Interviewer: The target is a Nudix hydrolase domain-containing protein from Cystobacterineae, possibly just one domain of it, and the binder is a nanobody.

Target sequence: MKRWVDALARTGYRGAYTLARLYWLVRHPRTEGVFVGVWHAGRVLLLQNSYKHQLSMPGGGMDGGESPEQAGARELHEEVGLRVEASTLRPVFETVGTSENKDDHVRFLELDVDHEPTLTIDDREVTWAAFIDLDTALRLPVSPLVRAYLEHARSRR

Starting design: EVQLVESGGGLVQPGGSLRLSCTTSTSTSRANIHGWYRQAPGKQRELVASILVNGLTDYADSMKGRFTISRDNARNTVFLEMNNLTTEDTAVYYCNALVRVGGVPNELYWGQGTQVTVSS

Modelled complex:
Amino acid sequence: MKRWVDALARTGYRGAYTLARLYWLVRHPRTEGVFVGVWHAGRVLLLQNSYKHQLSMPGGGMDGGESPEQAGARELHEEVGLRVEASTLRPVFETVGTSENKDDHVRFLELDVDHEPTLTIDDREVTWAAFIDLDTALRLPVSPLVRAYLEHARSRR
Amino acid sequence: EVQLVESGGGLVQPGGSLRLSCTTSTSTSRANIHGWYRQAPGKQRELVASILVNGLTDYADSMKGRFTISRDNARNTVFLEMNNLTTEDTAVYYCNALVRVGGVPNELYWGQGTQVTVSS
């Protein structure tokens, strides 16, 4: 039962993504997105979304009325089970561009933690998550947006 | 320590094909990612292809359609099929793997490389 539900959810994410791309092609909407760099001892939290071919960080779209920090905190909880106050997330980098026939405004937030947190993975959305040192992360197949953030972080941290 | 050993490199004519193998000393099911990279003389090492633990693959744009990455967990081996080779594909090819080792965070391990030469 649980395995079938998880498989259906993963298939549903791919179908929803395809439909969203068709919608974006027709409407050309503006989108607001957030990613969170969670850092412990020089390592950053990376994850594999069940439907993506490249690695990412915790993040996603902003719901109506959310601040970037509120969206970041929500996505941390949904994707990796971390509960943090939105006020602890610091905006550090942002980018604006066009991708997938939409205009993207993506903000990157940061959180430094003193102890490696226990992660709770939702197998429907996230296949794995791990803290990876920065130099190693830059050698992995991360998405272009995450790569831009990691390069920015390398110059600052 | 995880060890990776590449094989299958060599000399091939333009338009030819090669199949590279990367055998690991640990189970390939323990790797979060396997990848193939290459480094031509005087150039930086670049990603060629990757395969994630759930089987999803990614390719550099210039290799898409010509190269195929695959994995055989029963043999702890990752393959790179290279077709329609040109002299621009001449390089040392490296495999790597991001592996969990005990309670240690994920570590990236590299093979020593195998030479591929495309020449008339």

How does this design sit?

Designer: Every structure and binding outcome here is computed, and none is measured. Numbering runs sequentially along each chain, not by an antibody scheme. The binder's CDR2 lies along the target's Q48 and its loop from Y51 to L55. CDR1 meets target W128, L55 and P141, while CDR3 reaches target R43, W128, I132, T136, R139 and L140. The binder's framework Y37 hydrogen-bonds to the backbone of target R139.

Interviewer: What happens with L to E at position 108 of the binder?

Designer: This CDR3 leucine rests against target T136 and R139. The mutation is predicted to be very harmful, leaving no reliable pose. Glutamate might seem a natural partner for arginine, but the site probably needs nonpolar packing more than charge.

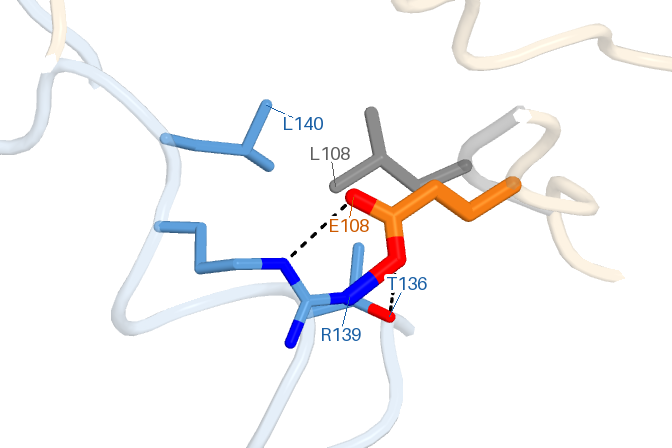
L to E at position 108 near target T136, R139 and L140, with the old side chain gray, the new one orange and target residues blue, as in all close-ups. Dashes in these pictures mark polar contacts in a single prediction; some don't hold up in repeat predictions, and the text doesn't count them.

Interviewer: And S to R at position 50, in CDR2?

Designer: The binder's serine sits against target P141. The modelled interface deteriorates sharply, and the binder's placement becomes uncertain. A long, charged arginine probably cannot fit where so small a residue meets the proline.

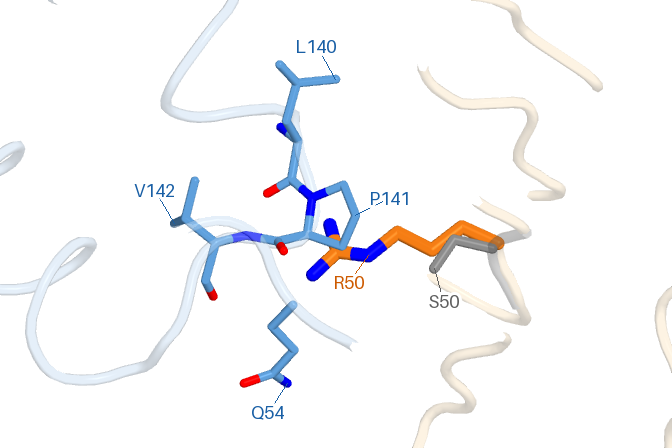
S to R at position 50, overlaid on the earlier pose near target Q54, L140 and P141.

Interviewer: What about L to N at position 56 with D to G at position 58?

Designer: In CDR2, L56 leans on target Y51 and H53, and D58 hydrogen-bonds to target Q54. The pair is predicted to be harmless but no improvement, so it is not kept. The asparagine stays against target H53 and hydrogen-bonds to the backbone of target S50 and K52, while the glycine only grazes H53. The new bonds may offset the lost one.

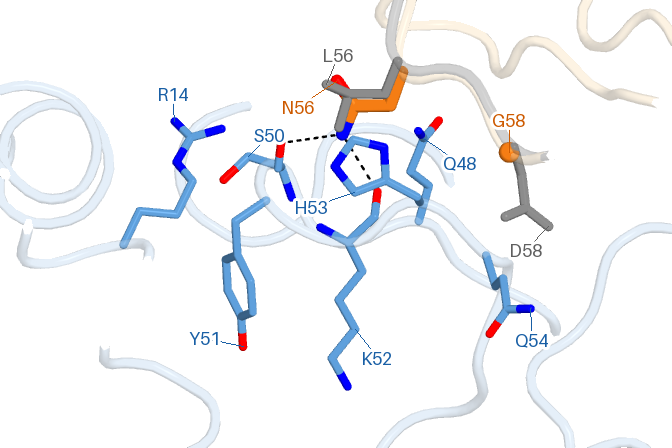
L to N at position 56 and D to G at position 58, beside target S50 through Q54.

Interviewer: Suppose it is L to K at position 56, with L to I at position 98?

Designer: Binder L56 again starts against target Y51 and H53, and L98 in CDR3 touches target W128, I132 and L140. This is a much poorer predicted binder, with no dependable pose. Lysine might be repelled by target R14 and K52, or isoleucine might fit badly; this trial cannot separate them.

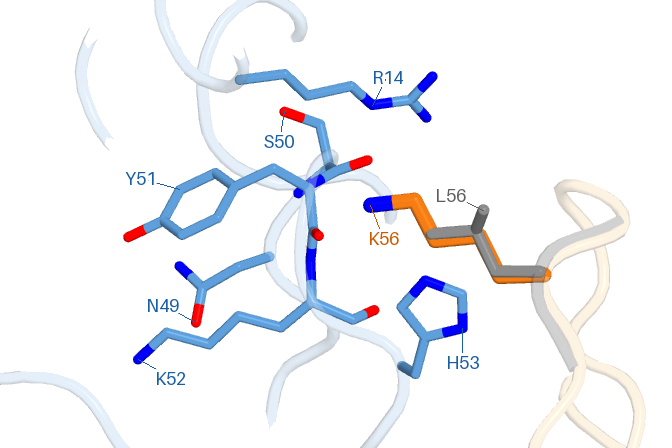
L to K at position 56, overlaid on the earlier pose near target R14, Y51, K52 and H53.

Interviewer: How does S to G at position 50 fare with L to I at position 98?

Designer: The binder's serine meets target P141, and its leucine the hydrophobic patch around target I132. The predicted effect is strongly negative, and no convincing pose emerges. Glycine removes a side chain and isoleucine branches closer to the backbone, so either could loosen the packing.

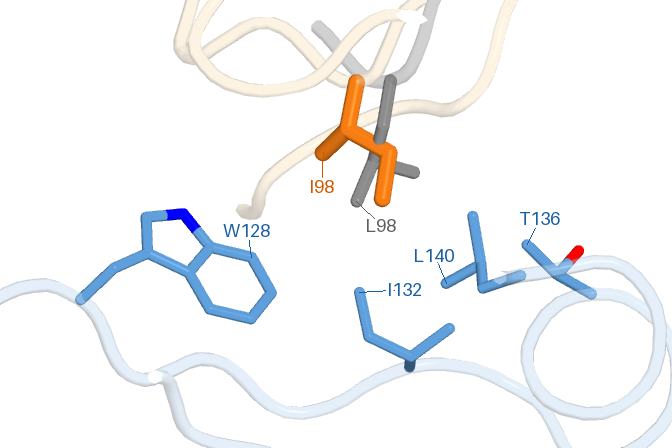
L to I at position 98, with target W128, I132, T136 and L140.

Interviewer: What does L to Q at position 98 do alone?

Designer: It replaces the leucine touching target W128, I132 and L140, and is predicted to be severely harmful. The binder has no settled position. Glutamine is similar in size, so the likely problem is a polar amide among hydrophobic neighbors.

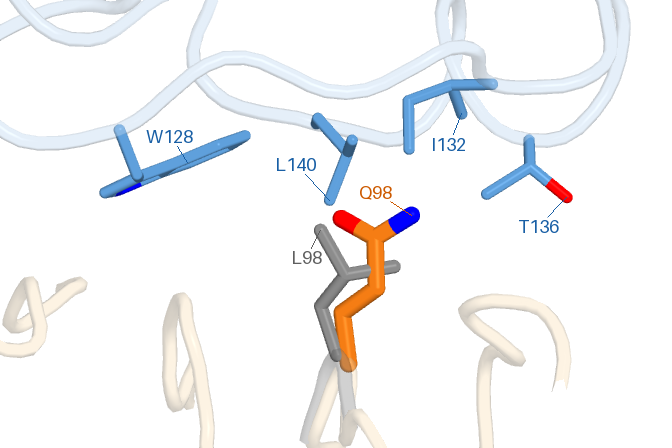
L to Q at position 98, overlaid on the earlier pose near target W128, I132 and L140.

Interviewer: Take N to G at position 32 with T to S at position 57.

Designer: N32 in CDR1 touches target W128, and the backbone of T57 in CDR2 hydrogen-bonds to target H53. The predicted effect is neutral, so the starting design remains the running best. Glycine loses the tryptophan contact, while serine keeps the bond, which needs no particular side chain. Binder N54 and L56 pick up target K52, perhaps compensating.

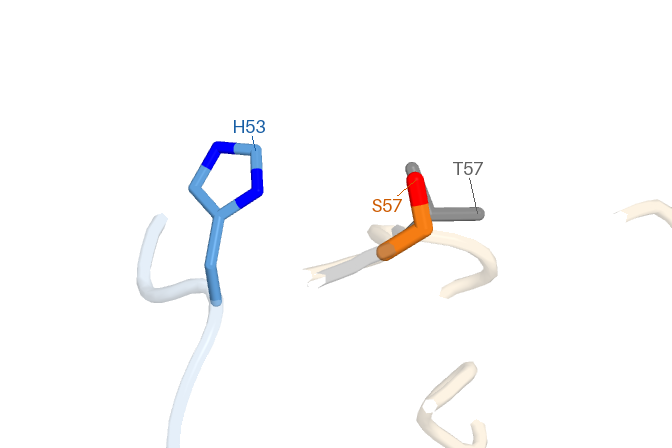
T to S at position 57, beside target H53.

Interviewer: What about N to Y at position 32 and V to T at position 104?

Designer: The asparagine lies against target W128, whereas V104 in CDR3 has no lasting target contact. The modelled interface improves, and this becomes the running best. Tyrosine covers target W128 and A130, while threonine stays clear of the target. Binder N106 gains a bond to the backbone of target F131, though binder I33 slips off target L55 and W128. The aromatic ring is the plausible contributor, but the mutations are not isolated.

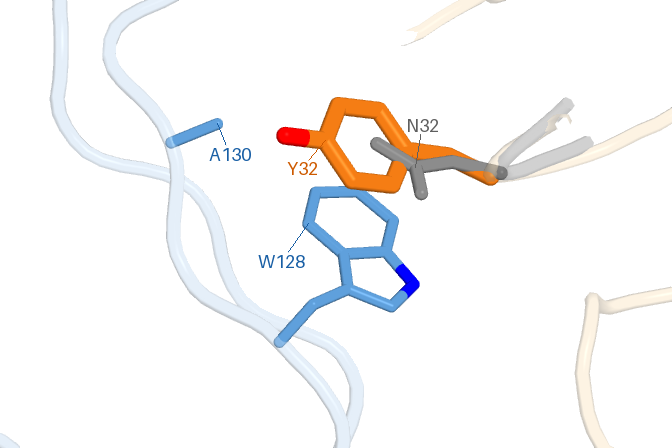
N to Y at position 32, with target W128 and A130.

Interviewer: From there, how do Y to W at position 32 and L to H at position 98 do?

Designer: The tyrosine covers target W128 and A130, and the leucine now rests on target I132. The result is a far poorer predicted binder, without a trustworthy pose. Polar histidine may repeat glutamine's problem, though the bulkier tryptophan could contribute too.

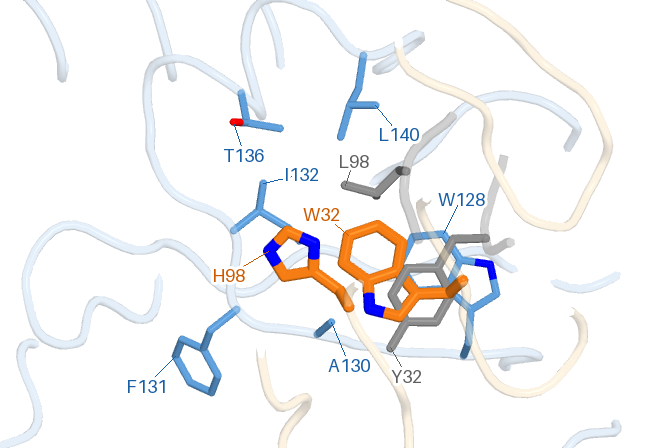
Y to W at position 32 and L to H at position 98, near target W128, A130 and I132.

Interviewer: And L to F at position 52?

Designer: This CDR2 leucine touches target Q48 and H53 in the running best. The mutation is predicted to be helpful and is carried forward. Phenylalanine keeps those neighbors and also reaches target Q54, L55 and P141, while binder I33 regains target L55 and W128. The ring seems to fill space between the target's two loops that leucine leaves open.

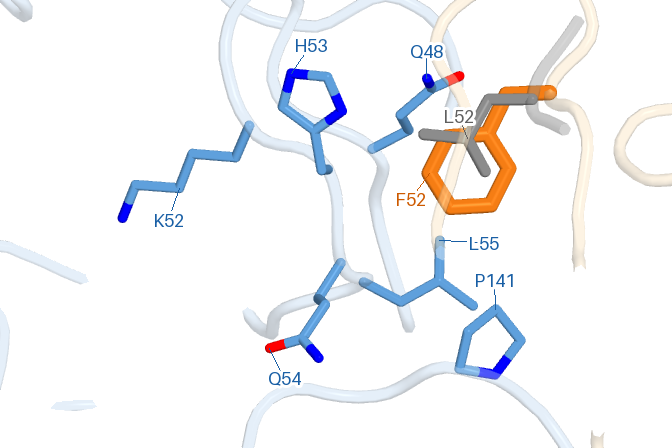
L to F at position 52, among target Q48, H53, Q54, L55 and P141.

Interviewer: What does Y to P at position 32 do?

Designer: It removes the ring lying across target W128 and A130. The predicted effect is negative. Proline still touches W128 but misses A130, and binder I33 loses W128. Its shorter reach, or its constraint on the CDR1 backbone, may be responsible.

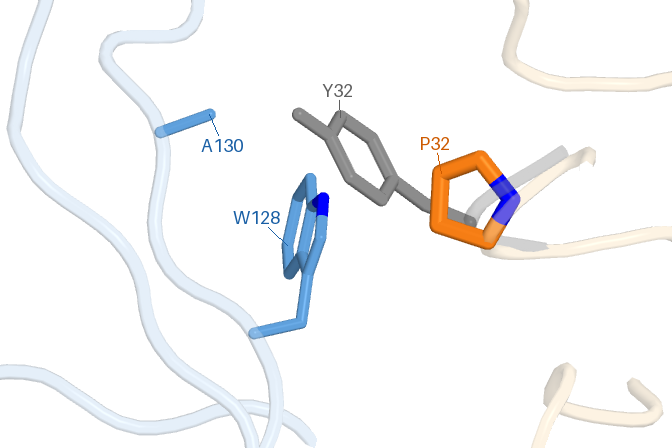
Y to P at position 32, beside target W128 and A130.

Interviewer: How about Y to W at position 32 with F to Y at position 52?

Designer: Binder Y32 spans target W128 and A130, and F52 nestles among target Q48, H53, Q54, L55 and P141. The modelled interface deteriorates greatly. Tryptophan keeps only W128. The new tyrosine hydrogen-bonds to the backbone of H53 but loses Q54 and P141, and binder L47 and S50 also leave P141. Either enlarged side chain may disturb the fit.

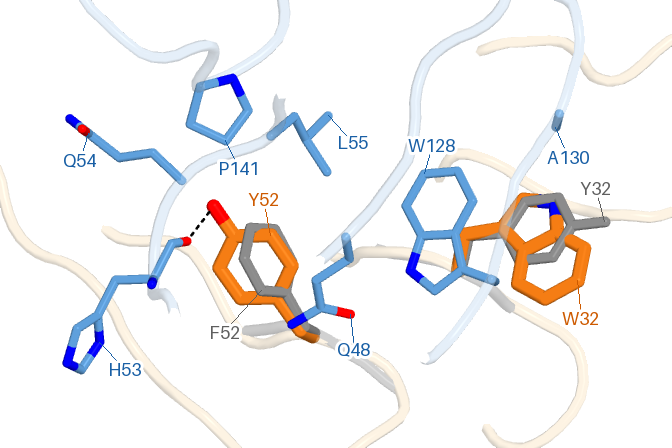
Y to W at position 32 and F to Y at position 52, with target H53, L55, W128 and P141.

Interviewer: What comes of I to L at position 33?

Designer: This CDR1 isoleucine bridges target L55, W128 and P141. The variant is a poorer predicted binder. Leucine retains only P141, binder N54 loses its bonds to target Q48 and S50, and binder R45 approaches the like-charged target R139. In this setting, the altered branching seems to shift the wider interface.

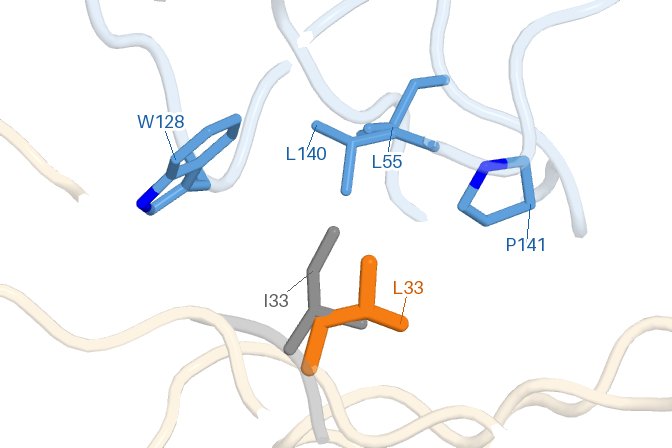
I to L at position 33, with target L55, W128, L140 and P141.

Interviewer: And Y to E at position 32 with L to F at position 56?

Designer: The tyrosine lies on target W128 and A130, the leucine on target Y51 and H53. Together the mutations are predicted to be highly harmful. Glutamate hydrogen-bonds to W128 but gives up A130. Phenylalanine spreads along target S50 through H53, while binder F52 loses target Q54. Lost aromatic packing or a displaced CDR2 could each outweigh the new contacts.

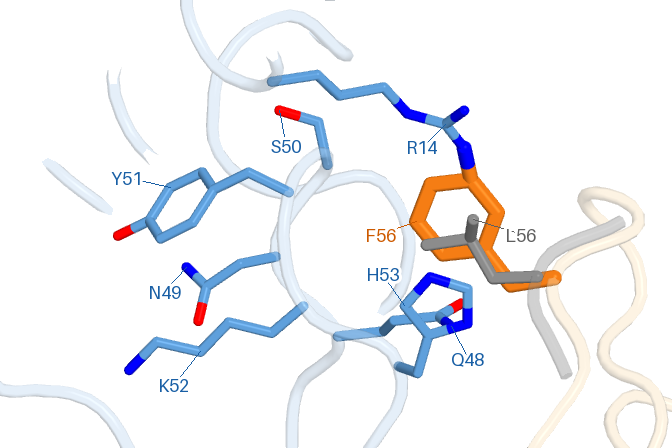
L to F at position 56, along target S50, Y51, K52 and H53.

Interviewer: What about L to I at position 98 by itself?

Designer: Here the leucine only brushes target W128, I132, T136 and L140. The predicted effect is negative. Isoleucine settles against I132 and L140, but binder I33 loses target L55 and W128, and binder F52 loses target P141. A closer local fit apparently costs packing elsewhere.

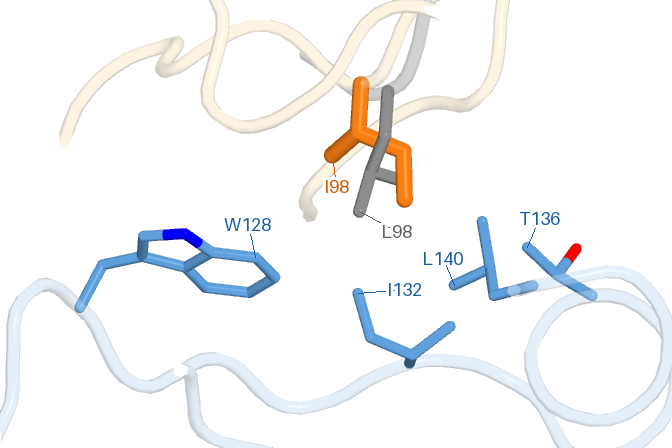
L to I at position 98, among target W128, I132, T136 and L140.

Interviewer: Consider I to L at position 33 together with N to A at position 106.

Designer: The isoleucine touches target L55, W128 and P141, while N106 in CDR3 skims target A130 and F131. This is a better predicted binder and becomes the running best. L33 meets target L140 and P141, and the backbone of A106 hydrogen-bonds to target R43. Binder Y37, L98 and L108 gain packing on target R139, W128 and L140, respectively. Since L33 alone is predicted to be harmful, alanine makes the difference here, perhaps by letting CDR3 settle closer. Its effect without L33 is unknown.

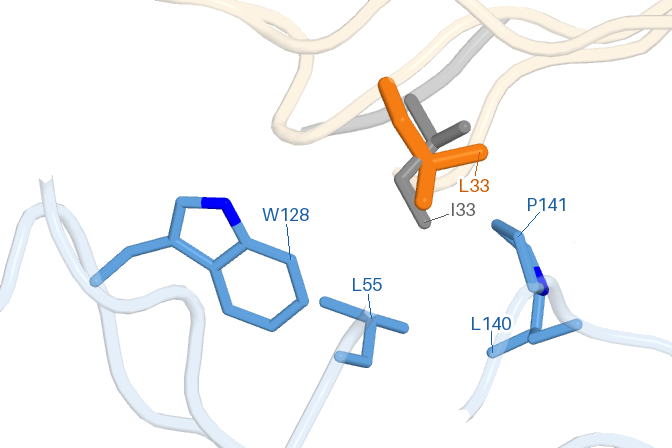
I to L at position 33, near target L55, W128, L140 and P141.

Interviewer: What about L to M at position 108?

Designer: The leucine now rests on target T136 and L140. The mutation is predicted to be harmless, with no clear gain, and is not kept. Methionine holds the same contacts, and binder L98 picks up target L140. Unlike glutamate, it preserves the nonpolar character this site seems to need.

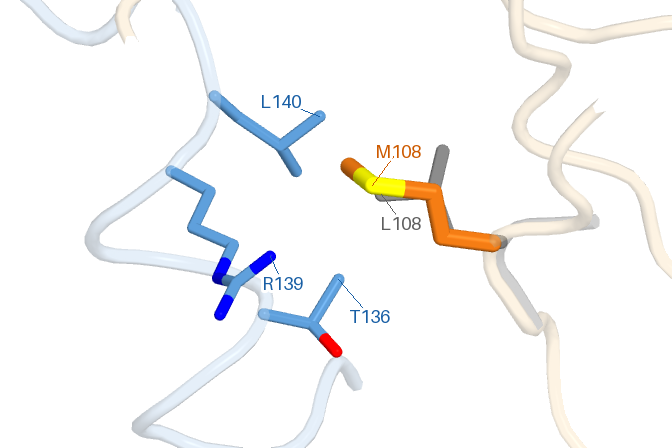
L to M at position 108, with target T136, R139 and L140.

Interviewer: Which design is best overall?

Designer: The one carrying Y32, L33, F52, T104 and A106. It is a far better predicted binder than the start, with a confidently modelled interface.

Final design: EVQLVESGGGLVQPGGSLRLSCTTSTSTSRAYLHGWYRQAPGKQRELVASIFVNGLTDYADSMKGRFTISRDNARNTVFLEMNNLTTEDTAVYYCNALVRVGGTPAELYWGQGTQVTVSS

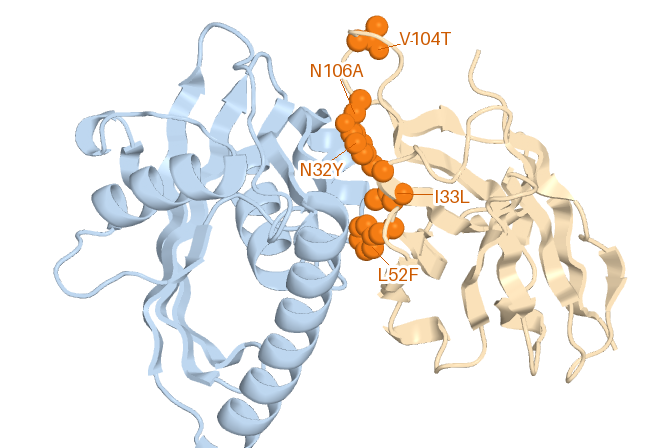
The final complex, with the target pale blue, the binder pale orange and side chains that differ from the start as orange spheres.

Interviewer: So what does this target want from a binder?

Designer: The predictions favor well-fitted, largely nonpolar packing. On the binder, that means tyrosine at 32 across target W128 and A130, phenylalanine at 52 between target H53, L55 and P141, and leucine at 98 against target W128 and I132. Position 108 suits leucine or methionine beside target T136 and L140, and position 50 a small serine by target P141. Leucine at 33 is favored only with alanine at 106.

Around that core, the modelled interface has hydrogen bonds from binder Y37, N54, T57 and A106, largely involving backbone atoms, and a salt bridge from binder R100 to target E116. Positions 56 to 58 tolerate some small or polar replacements. The predictions argue against glutamate at 108, arginine at 50, proline at 32, polar or beta-branched residues at 98, and enlarging the rings at 32 and 52 together.